# Fitting a nanobody to a DUF2653 protein

The target is a DUF2653 domain-containing protein from Paenibacillus, possibly just one domain of it. The site lies mostly on its beta strands, with contributions from nearby loops and a helix.

Target sequence: MRLSEQEIINAICMHLAERKQLQPTQIEVEMMWDEDYGFSAEVHSEGRSYIIIASTIKEAIARYMLTQHNVEVISEQIHLQLNEEIVADIIYN

Starting nanobody: QVQLQESGGGLVQAGDSLRLSCAASGRTDGIALMGWFRQAPGKEREFVAASFVKTYYADSVKGRFTISRNNAKNTVYLQMNSLKPEDTAVYYCVAAELGGEDDIDEFDRDAYWGQGTQVTVSS

Folding the sequences together gives this model.
Amino acid sequence: MRLSEQEIINAICMHLAERKQLQPTQIEVEMMWDEDYGFSAEVHSEGRSYIIIASTIKEAIARYMLTQHNVEVISEQIHLQLNEEIVADIIYN
Amino acid sequence: QVQLQESGGGLVQAGDSLRLSCAASGRTDGIALMGWFRQAPGKEREFVAASFVKTYYADSVKGRFTISRNNAKNTVYLQMNSLKPEDTAVYYCVAAELGGEDDIDEFDRDAYWGQGTQVTVSS
Repeated sequence: MRLSEQEIINAICMHLAERKQLQPTQIEVEMMWDEDYGFSAEVHSEGRSYIIIASTIKEAIARYMLTQHNVEVISEQIHLQLNEEIVADIIYN
Repeated sequence: QVQLQESGGGLVQAGDSLRLSCAASGRTDGIALMGWFRQAPGKEREFVAASFVKTYYADSVKGRFTISRNNAKNTVYLQMNSLKPEDTAVYYCVAAELGGEDDIDEFDRDAYWGQGTQVTVSS
């Protein structure tokens, strides 16, 4: 299964909104990739700007898979990839 | 542990330029975010600039200061142009491992700090 960049952004918005008691529409996310640092995201919410790392992105994806698809996945099954856009590949055993 | 070594401070006149350097040593493989804060006498410490995938600046220095980075040397630089007396402060290098979420302009919770280098701009 593959999540598009927009689906990853939605997962992050839902995850952070729940933790911070906000609506997902109050959160803006820009996915980032760098040769040295790998995958991350810049988040804007309530006048704050902050960075989340790949482990937090995968945590959001795992929760999204459970809540939206009723599938339990662990971080080792989630592979962020840089294609034409950033995607997440979910590998089932 | 990470040690930060700053250099390049000094006394200059208004309109001059200076370049600060900060080299990180020790267990640096987890360091992702590097930047600069400054503290003038009698004032609170304030954010100046940060470097990650993107670069970030305080409004008071935008257009005059440029942060850059050499990841192979674990070194961050601050090029300070068109210096003003208001830029007089001790400049601190800061480096951080990124945790679950890290504010770009307030990354002091788990950060490593340098000893500071004095920048003095006379009229």

Every structure and binding outcome here is a computed prediction, with no affinity measurement behind it. Residues are numbered sequentially along each chain, not by an antibody scheme. Target residues are marked as such, and all others belong to the nanobody, whose binding loops are CDR1, CDR2 and CDR3. Each round mutates the best design so far, called the incumbent.

## CDR3 and CDR2 along the target's strands

Problem, round 1: In CDR3, Leu98 rests on target Ile53, which Gly99 only grazes. Ile104 lies against target Ser49, Tyr50 and Ile51, pairing backbones with that serine. What does p.Leu98Gly + p.Gly99Ile + p.Ile104Ala do?

Solution: The variant is predicted to bind much more weakly and is dropped. It cannot be placed reliably on the target. Trimming two hydrophobic side chains probably costs packing, though Ile99 may share the blame.

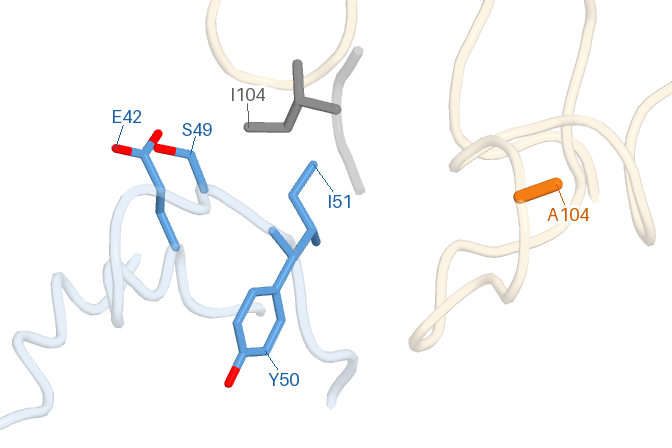
The p.Ile104Ala mutation is overlaid on the earlier pose, with the old side chain gray, the new one orange, and target Glu42, Ser49, Tyr50 and Ile51 blue. Dashes in these pictures mark polar contacts in a single prediction; some don't hold up in repeat predictions, and the text doesn't count them.

Problem, round 2: Val53 in CDR2 touches target Met32 and Asp34. Glu101 in CDR3 meets target Tyr50 and forms salt bridges with target Arg19, Lys20 and Arg48. How does p.Val53Thr + p.Glu101Tyr fare?

Solution: It is expected to be a far weaker binder, so the incumbent stays. No dependable pose emerges. Losing an acid among basic neighbours could be responsible, as could making position 53 more polar.

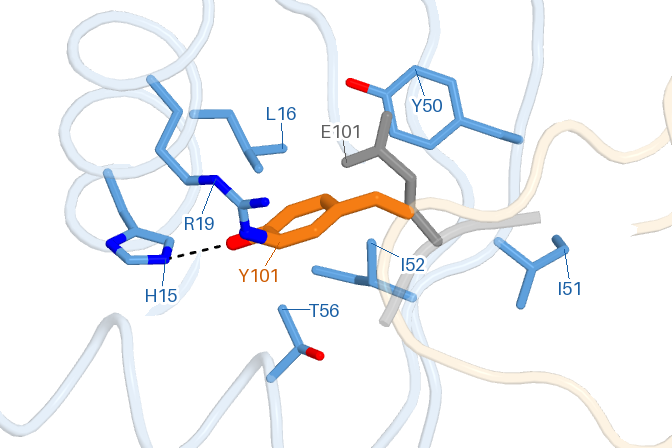
The p.Glu101Tyr mutation appears with target Leu16, Arg19, Tyr50 and Ile52.

Problem, round 3: Phe52 in CDR2 sits among target Met32, Tyr37, Ser40 and Ile51. In CDR3, Asp102 pairs backbones with target Ile51, and Asp103 forms a salt bridge with target Arg48. What follows from p.Phe52Tyr + p.Asp102Val + p.Asp103Glu?

Solution: The trio is predicted to improve binding and is carried forward. Tyr52 adds a hydrogen bond to target Ser40, Val102 keeps the backbone pairing, and Glu103 retains the bridge while leaning on target Arg48 and Tyr50. Gly100 loses a backbone hydrogen bond to target Thr56. Valine's preference for strands may help, but no mutation can claim sole credit.

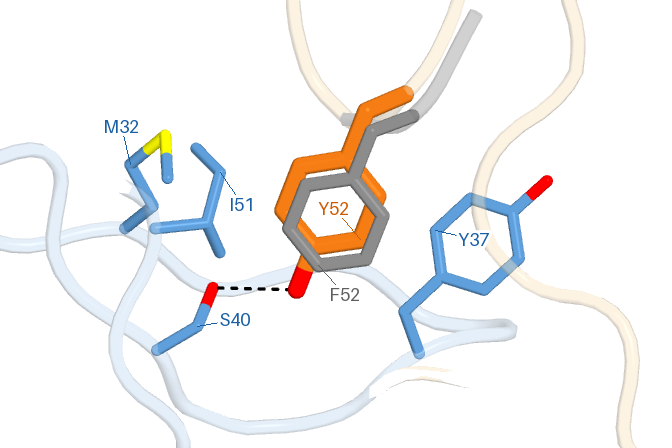
The p.Phe52Tyr mutation is shown among target Met32, Tyr37, Ser40 and Ile51.

Problem, round 4: Ile31 in CDR1 brushes target Tyr37. In CDR3, Asp105 has no lasting contact, while Glu106 now forms a salt bridge with target Arg48. What about p.Ile31Pro + p.Asp105Gly + p.Glu106Asp?

Solution: Predicted binding is about the same, and the incumbent stays. Pro31 grazes target Tyr37 and Ile53, while Gly105 and Asp106 hold no steady contact. Leu98 gains target Ile51, perhaps offsetting the loss of the bridge, Ala32's packing against target Tyr37 and Tyr52's hydrogen bond.

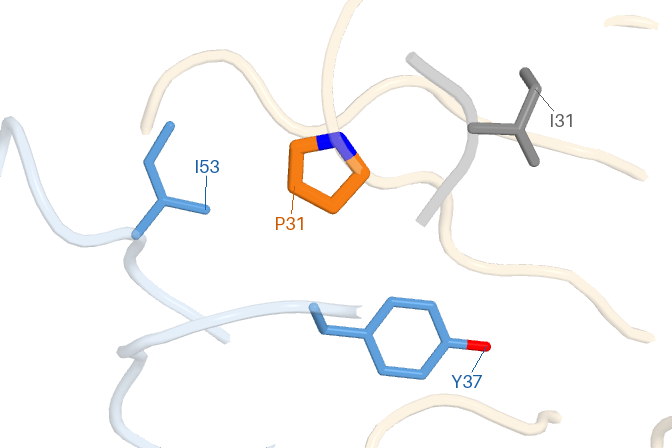
The p.Ile31Pro mutation appears beside target Tyr37 and Ile53, with the old binder overlaid on the new pose.

Problem, round 5: Ile104 pairs backbones with target Ser49 and nestles against target Ser49 and Ile51. How does p.Ile104Met compare?

Solution: This variant is predicted to bind more weakly and is set aside. Met104 keeps the backbone bond and the target Ile51 contact, but loses packing against target Ser49. A compact, branched side chain seems to fit better than a long, flexible one.

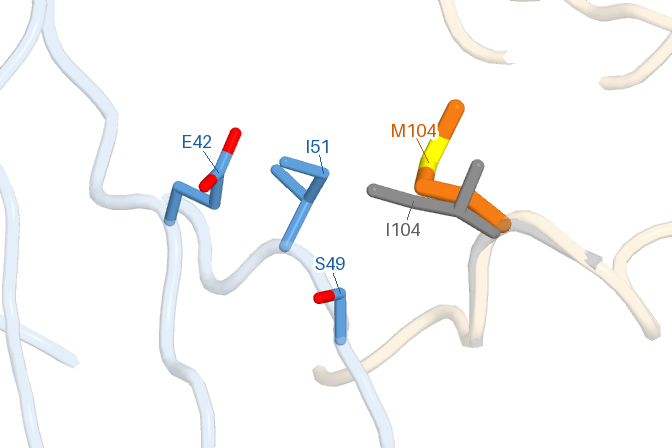
The p.Ile104Met mutation is shown with target Glu42, Ser49 and Ile51.

## The acidic patch and the helix-side contacts

Problem, round 6: In CDR2, Lys54 forms salt bridges with target Glu30 and Glu42 and touches target Met32. Tyr56 lies against target Glu42 and hydrogen-bonds to it. What does p.Lys54Tyr + p.Tyr56Arg do?

Solution: The pair is predicted to impair binding severely and is discarded. Its pose is uncertain. Arginine at 56 apparently cannot make up for losing both a well-placed lysine and the original tyrosine contact.

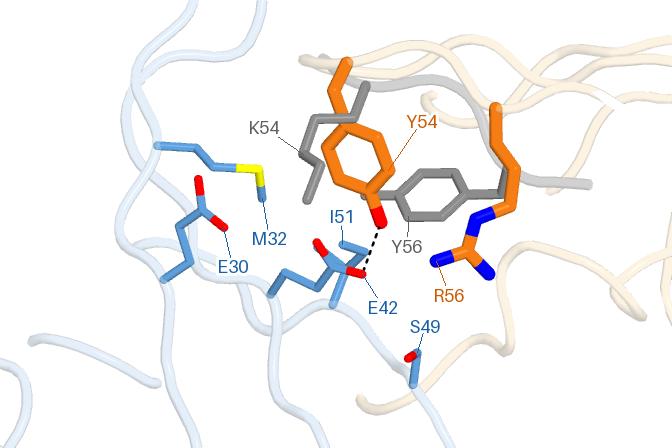
The p.Lys54Tyr + p.Tyr56Arg mutations appear with target Glu30, Met32 and Glu42.

Problem, round 7: Ala96 in CDR3 has no stable target contact. Glu101 now bridges to target Lys20 and touches target Tyr50 and Ile52. What comes of p.Ala96Leu + p.Glu101Asp?

Solution: The design is expected to be a stronger binder and becomes the incumbent. Asp101 gives up the salt bridge, settles against target Ile52 and Thr56, and hydrogen-bonds to that threonine and the backbone of target Ile53. The shorter acid plausibly suits this polar niche. Leu96 makes no steady contact, though it could contribute indirectly.

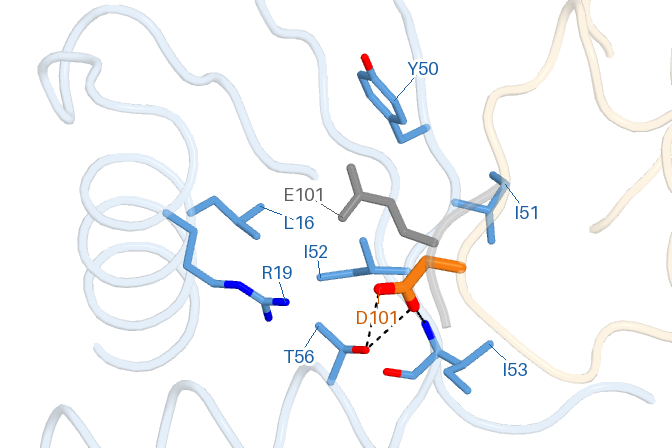
The p.Glu101Asp mutation is shown with target Tyr50, Ile52, Ile53 and Thr56.

Problem, round 8: Glu103 lies along target Arg48 and Tyr50, pairing its charge with the arginine. What happens with p.Glu103Ile?

Solution: Expected binding is essentially unchanged, and Glu103 stays. Ile103 retains only the contact with target Tyr50, suggesting that hydrophobic packing can stand in for this salt bridge.

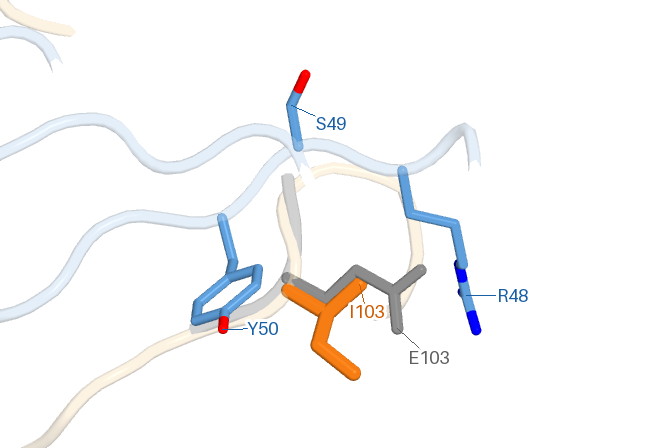
The p.Glu103Ile mutation appears beside target Arg48, Ser49 and Tyr50.

Problem, round 9: Tyr56 offers target Glu42 both packing and a hydrogen bond. How does p.Tyr56Lys fare?

Solution: The variant is predicted to bind far more weakly, so Tyr56 remains. There is no trustworthy pose to inspect. As round 6 hints, a positive charge seems a poor substitute for the ring and hydroxyl, even beside an acid.

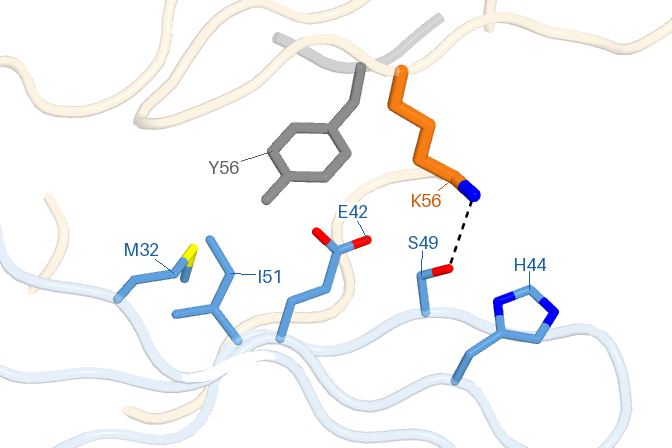
The p.Tyr56Lys mutation is shown with target Met32, Glu42 and His44.

Problem, round 10: Ala32 in CDR1 skims target Tyr37. Asp101 touches target Ile52 and hydrogen-bonds to target Ile53 and Thr56. What does p.Ala32Trp + p.Asp101Tyr bring?

Solution: A much weaker binder is expected, and the incumbent holds. Tyr101 lies against target Leu16, Arg19 and Ile52 without either hydrogen bond, a likely cost. Trp32 still only skims target Tyr37, although Val53 and framework Arg69 gain packing there.

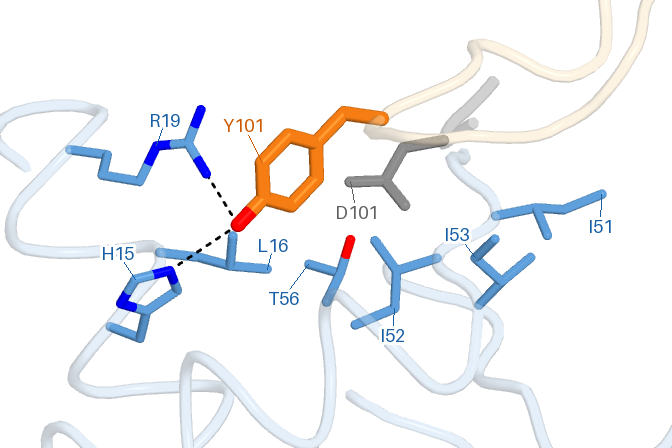
The p.Asp101Tyr mutation appears with target Leu16, Arg19, Ile52 and Thr56.

Problem, round 11: Asp101 has the same hydrogen bonds to target Ile53 and Thr56. What does p.Asp101Leu do alone?

Solution: It is predicted to impair binding and is not kept. Leu101 touches target Tyr50 and Ile52, and Val53 gains target Tyr37. Leucine resembles aspartate in shape, but its side chain cannot hydrogen-bond, which points to the value of those polar contacts.

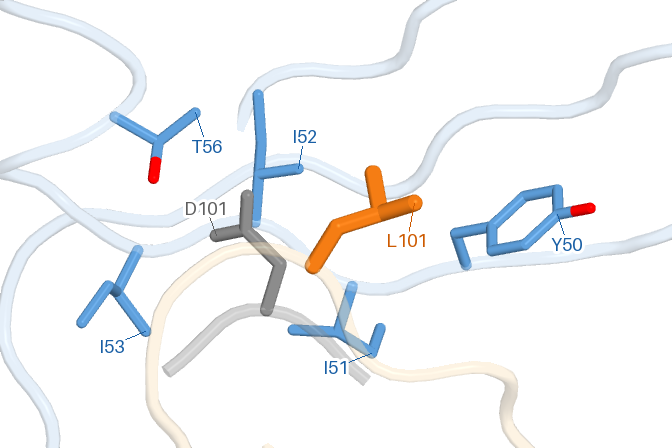
The p.Asp101Leu mutation is shown with target Tyr50, Ile52, Ile53 and Thr56.

## The interface centre and the flanks of CDR3

Problem, round 12: Gly99 makes only glancing contact with target Ile53. What is the effect of p.Gly99Leu?

Solution: The variant is predicted to bind more tightly and takes over as incumbent. Leu99 also just grazes target Ile53, so contacts do not explain the gain. Replacing a flexible glycine may steady the loop.

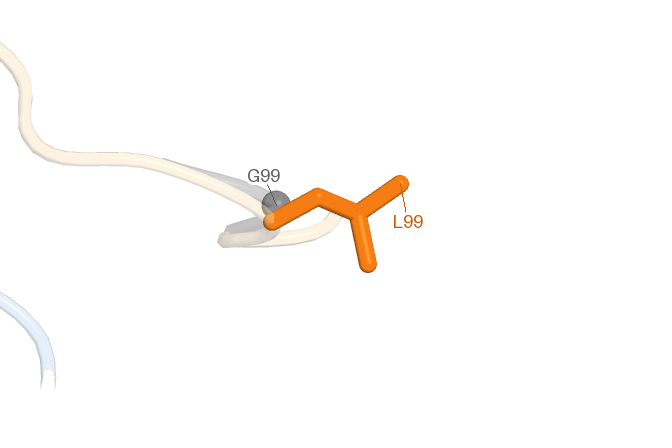
The p.Gly99Leu mutation is shown with no target residue near enough to draw.

Problem, round 13: Tyr52 sits among target Met32, Tyr37 and Ile51 and hydrogen-bonds to target Ser40. Val102 pairs backbones with target Ile51, and Glu103 engages target Arg48 and Tyr50. What follows from p.Tyr52Phe + p.Val102Asp + p.Glu103Asp?

Solution: This reversal of round 3 is predicted to impair binding greatly and is rejected. No reliable pose results. The outcome supports the earlier trio as a group, without separating its members.

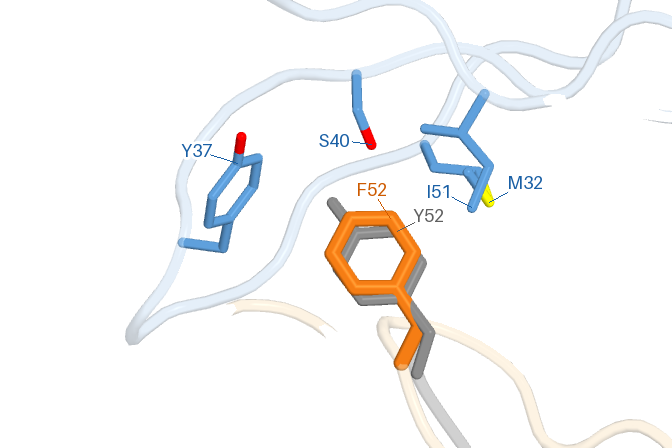
The p.Tyr52Phe mutation appears among target Met32, Tyr37, Ser40 and Ile51.

Problem, round 14: Lys54 bridges target Glu30 and Glu42, Asp101 hydrogen-bonds to target Ile53 and Thr56, and Glu103 engages target Arg48 and Tyr50. How does p.Lys54Arg + p.Asp101Glu + p.Glu103Asp fare?

Solution: Although every charge is preserved, the design is expected to be a far weaker binder and is dropped. Arg54 and Asp103 keep their bridges, while Glu101 trades its hydrogen bonds for a bridge to target Arg19. Packing is lost between position 103 and target Arg48, and between Ile104 and target Tyr50. Side-chain length appears to matter alongside charge.

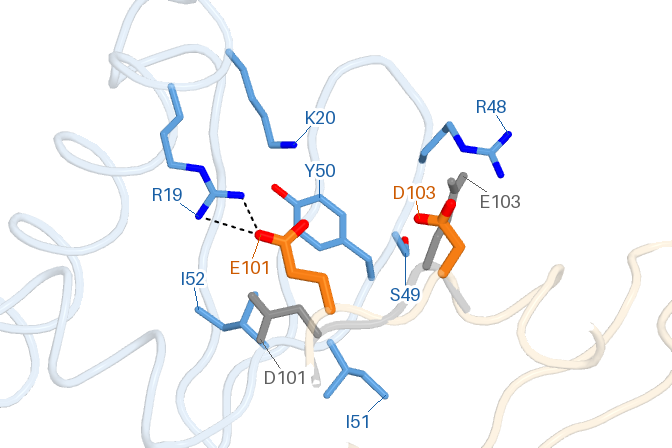
The p.Asp101Glu + p.Glu103Asp mutations are shown with target Arg19, Arg48, Tyr50 and Ile52.

Problem, round 15: Ile31 brushes target Tyr37, Tyr56 hydrogen-bonds to target Glu42, and Asp101 does so to target Ile53 and Thr56. What about p.Ile31Val + p.Tyr56Asn + p.Asp101Tyr?

Solution: The variant is predicted to bind much more weakly, leaving the incumbent in place. Its position on the target is unresolved. Disturbing two hydrogen-bonding sites is a likelier cause than trimming position 31.

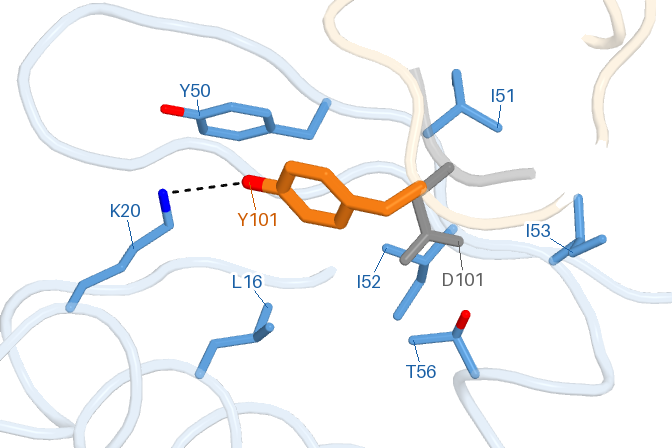
The p.Asp101Tyr mutation appears with target Lys20, Ile52, Ile53 and Thr56.

Problem, round 16: Tyr52 hydrogen-bonds to target Ser40, and Val102 pairs backbones with target Ile51. What does p.Tyr52Phe + p.Val102Tyr do?

Solution: Weaker binding is predicted, so neither mutation is kept. Phe52 retains the ring packing without the hydrogen bond, and Tyr102 keeps the pairing. Framework Arg69 and Asn71 lose hydrogen bonds to target Tyr37, and Leu98 switches from target Ile53 to target Ile51, suggesting a less favorable seating.

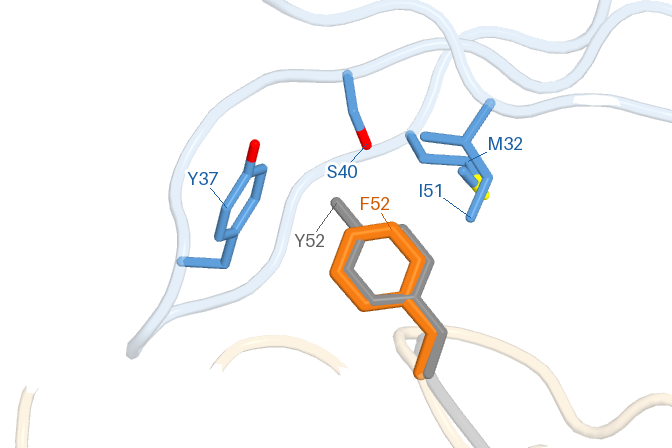
The p.Tyr52Phe mutation is shown beside target Met32, Tyr37, Ser40 and Ile51.

Problem, round 17: Leu99 grazes target Ile53, while Val102 holds its backbone bond to target Ile51. What comes of p.Leu99Ile + p.Val102Leu?

Solution: The pair is predicted to impair binding sharply and is discarded. Both contacts persist and offer no explanation. Adding a branch next to the backbone at 99, or removing one at 102, might change the loop's preferred shape.

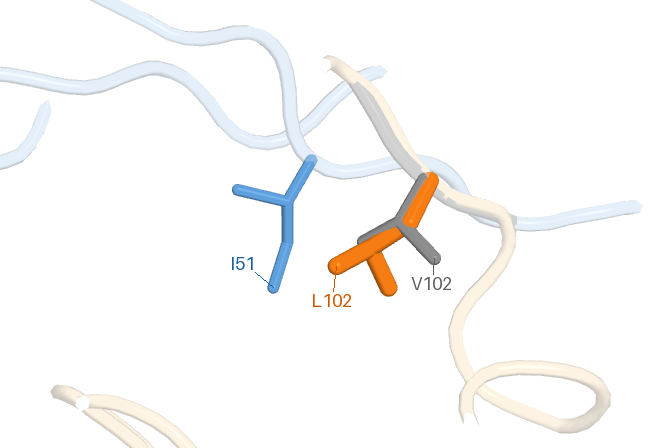
The p.Val102Leu mutation appears beside target Ile51.

Problem, round 18: Neither Asp105 nor Asp108 in CDR3 has a lasting target contact. How does p.Asp105Ser + p.Asp108Gly fare?

Solution: The design is predicted to bind more tightly and becomes the incumbent. Neither new residue engages the target steadily, so contacts leave this unexplained. Removing two charges may ease repulsion within an acidic loop.

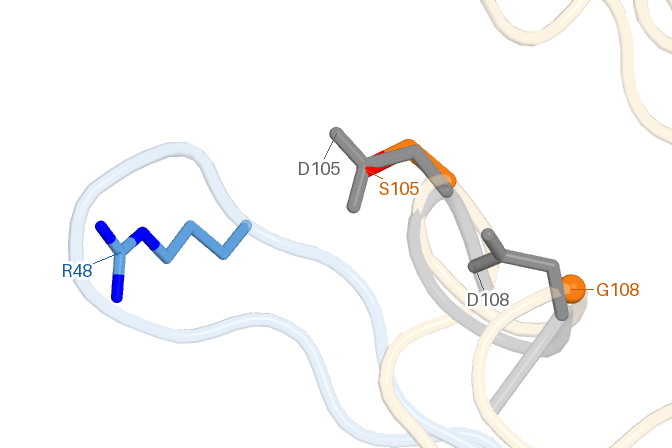
The p.Asp105Ser + p.Asp108Gly mutations are shown with target Arg48.

## The whole interface

The best design comes from round 18 and is expected to be a far stronger binder than the start. It carries p.Phe52Tyr + p.Ala96Leu + p.Gly99Leu + p.Glu101Asp + p.Asp102Val + p.Asp103Glu + p.Asp105Ser + p.Asp108Gly.

Final nanobody: QVQLQESGGGLVQAGDSLRLSCAASGRTDGIALMGWFRQAPGKEREFVAASYVKTYYADSVKGRFTISRNNAKNTVYLQMNSLKPEDTAVYYCVALELLGDVEISEFGRDAYWGQGTQVTVSS

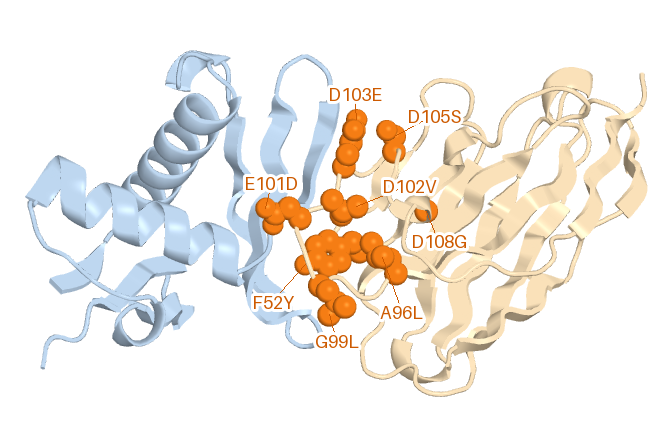
The final complex shows the target in pale blue and the binder in pale orange, with side chains that differ from the start as orange spheres.

The predictions favor a CDR3 that pairs its backbone with target Ile51 and Ser49 through compact, branched Val102 and Ile104. Position 101 suits a short acid that hydrogen-bonds to target Ile53 and Thr56, while 103 accepts glutamate or isoleucine against target Tyr50. Leu33 and Leu98 add hydrophobic contacts. Leucine at 99 and the Ser105 and Gly108 pair are favored despite making little or no contact.

In CDR2, the favored arrangement has Tyr52 among target Met32, Tyr37, Ser40 and Ile51, with Val53 alongside, Lys54 bridging target Glu30 and Glu42, and Tyr56 against target Glu42. Framework Arg69 and Asn71 add hydrogen bonds to target Tyr37.

The predictions argue against a positive residue at 56, a hydrophobic or longer one at 101, and methionine at 104. They also caution against assuming that swaps of similar charge or greasiness are harmless, because this site appears sensitive to side-chain length and branching.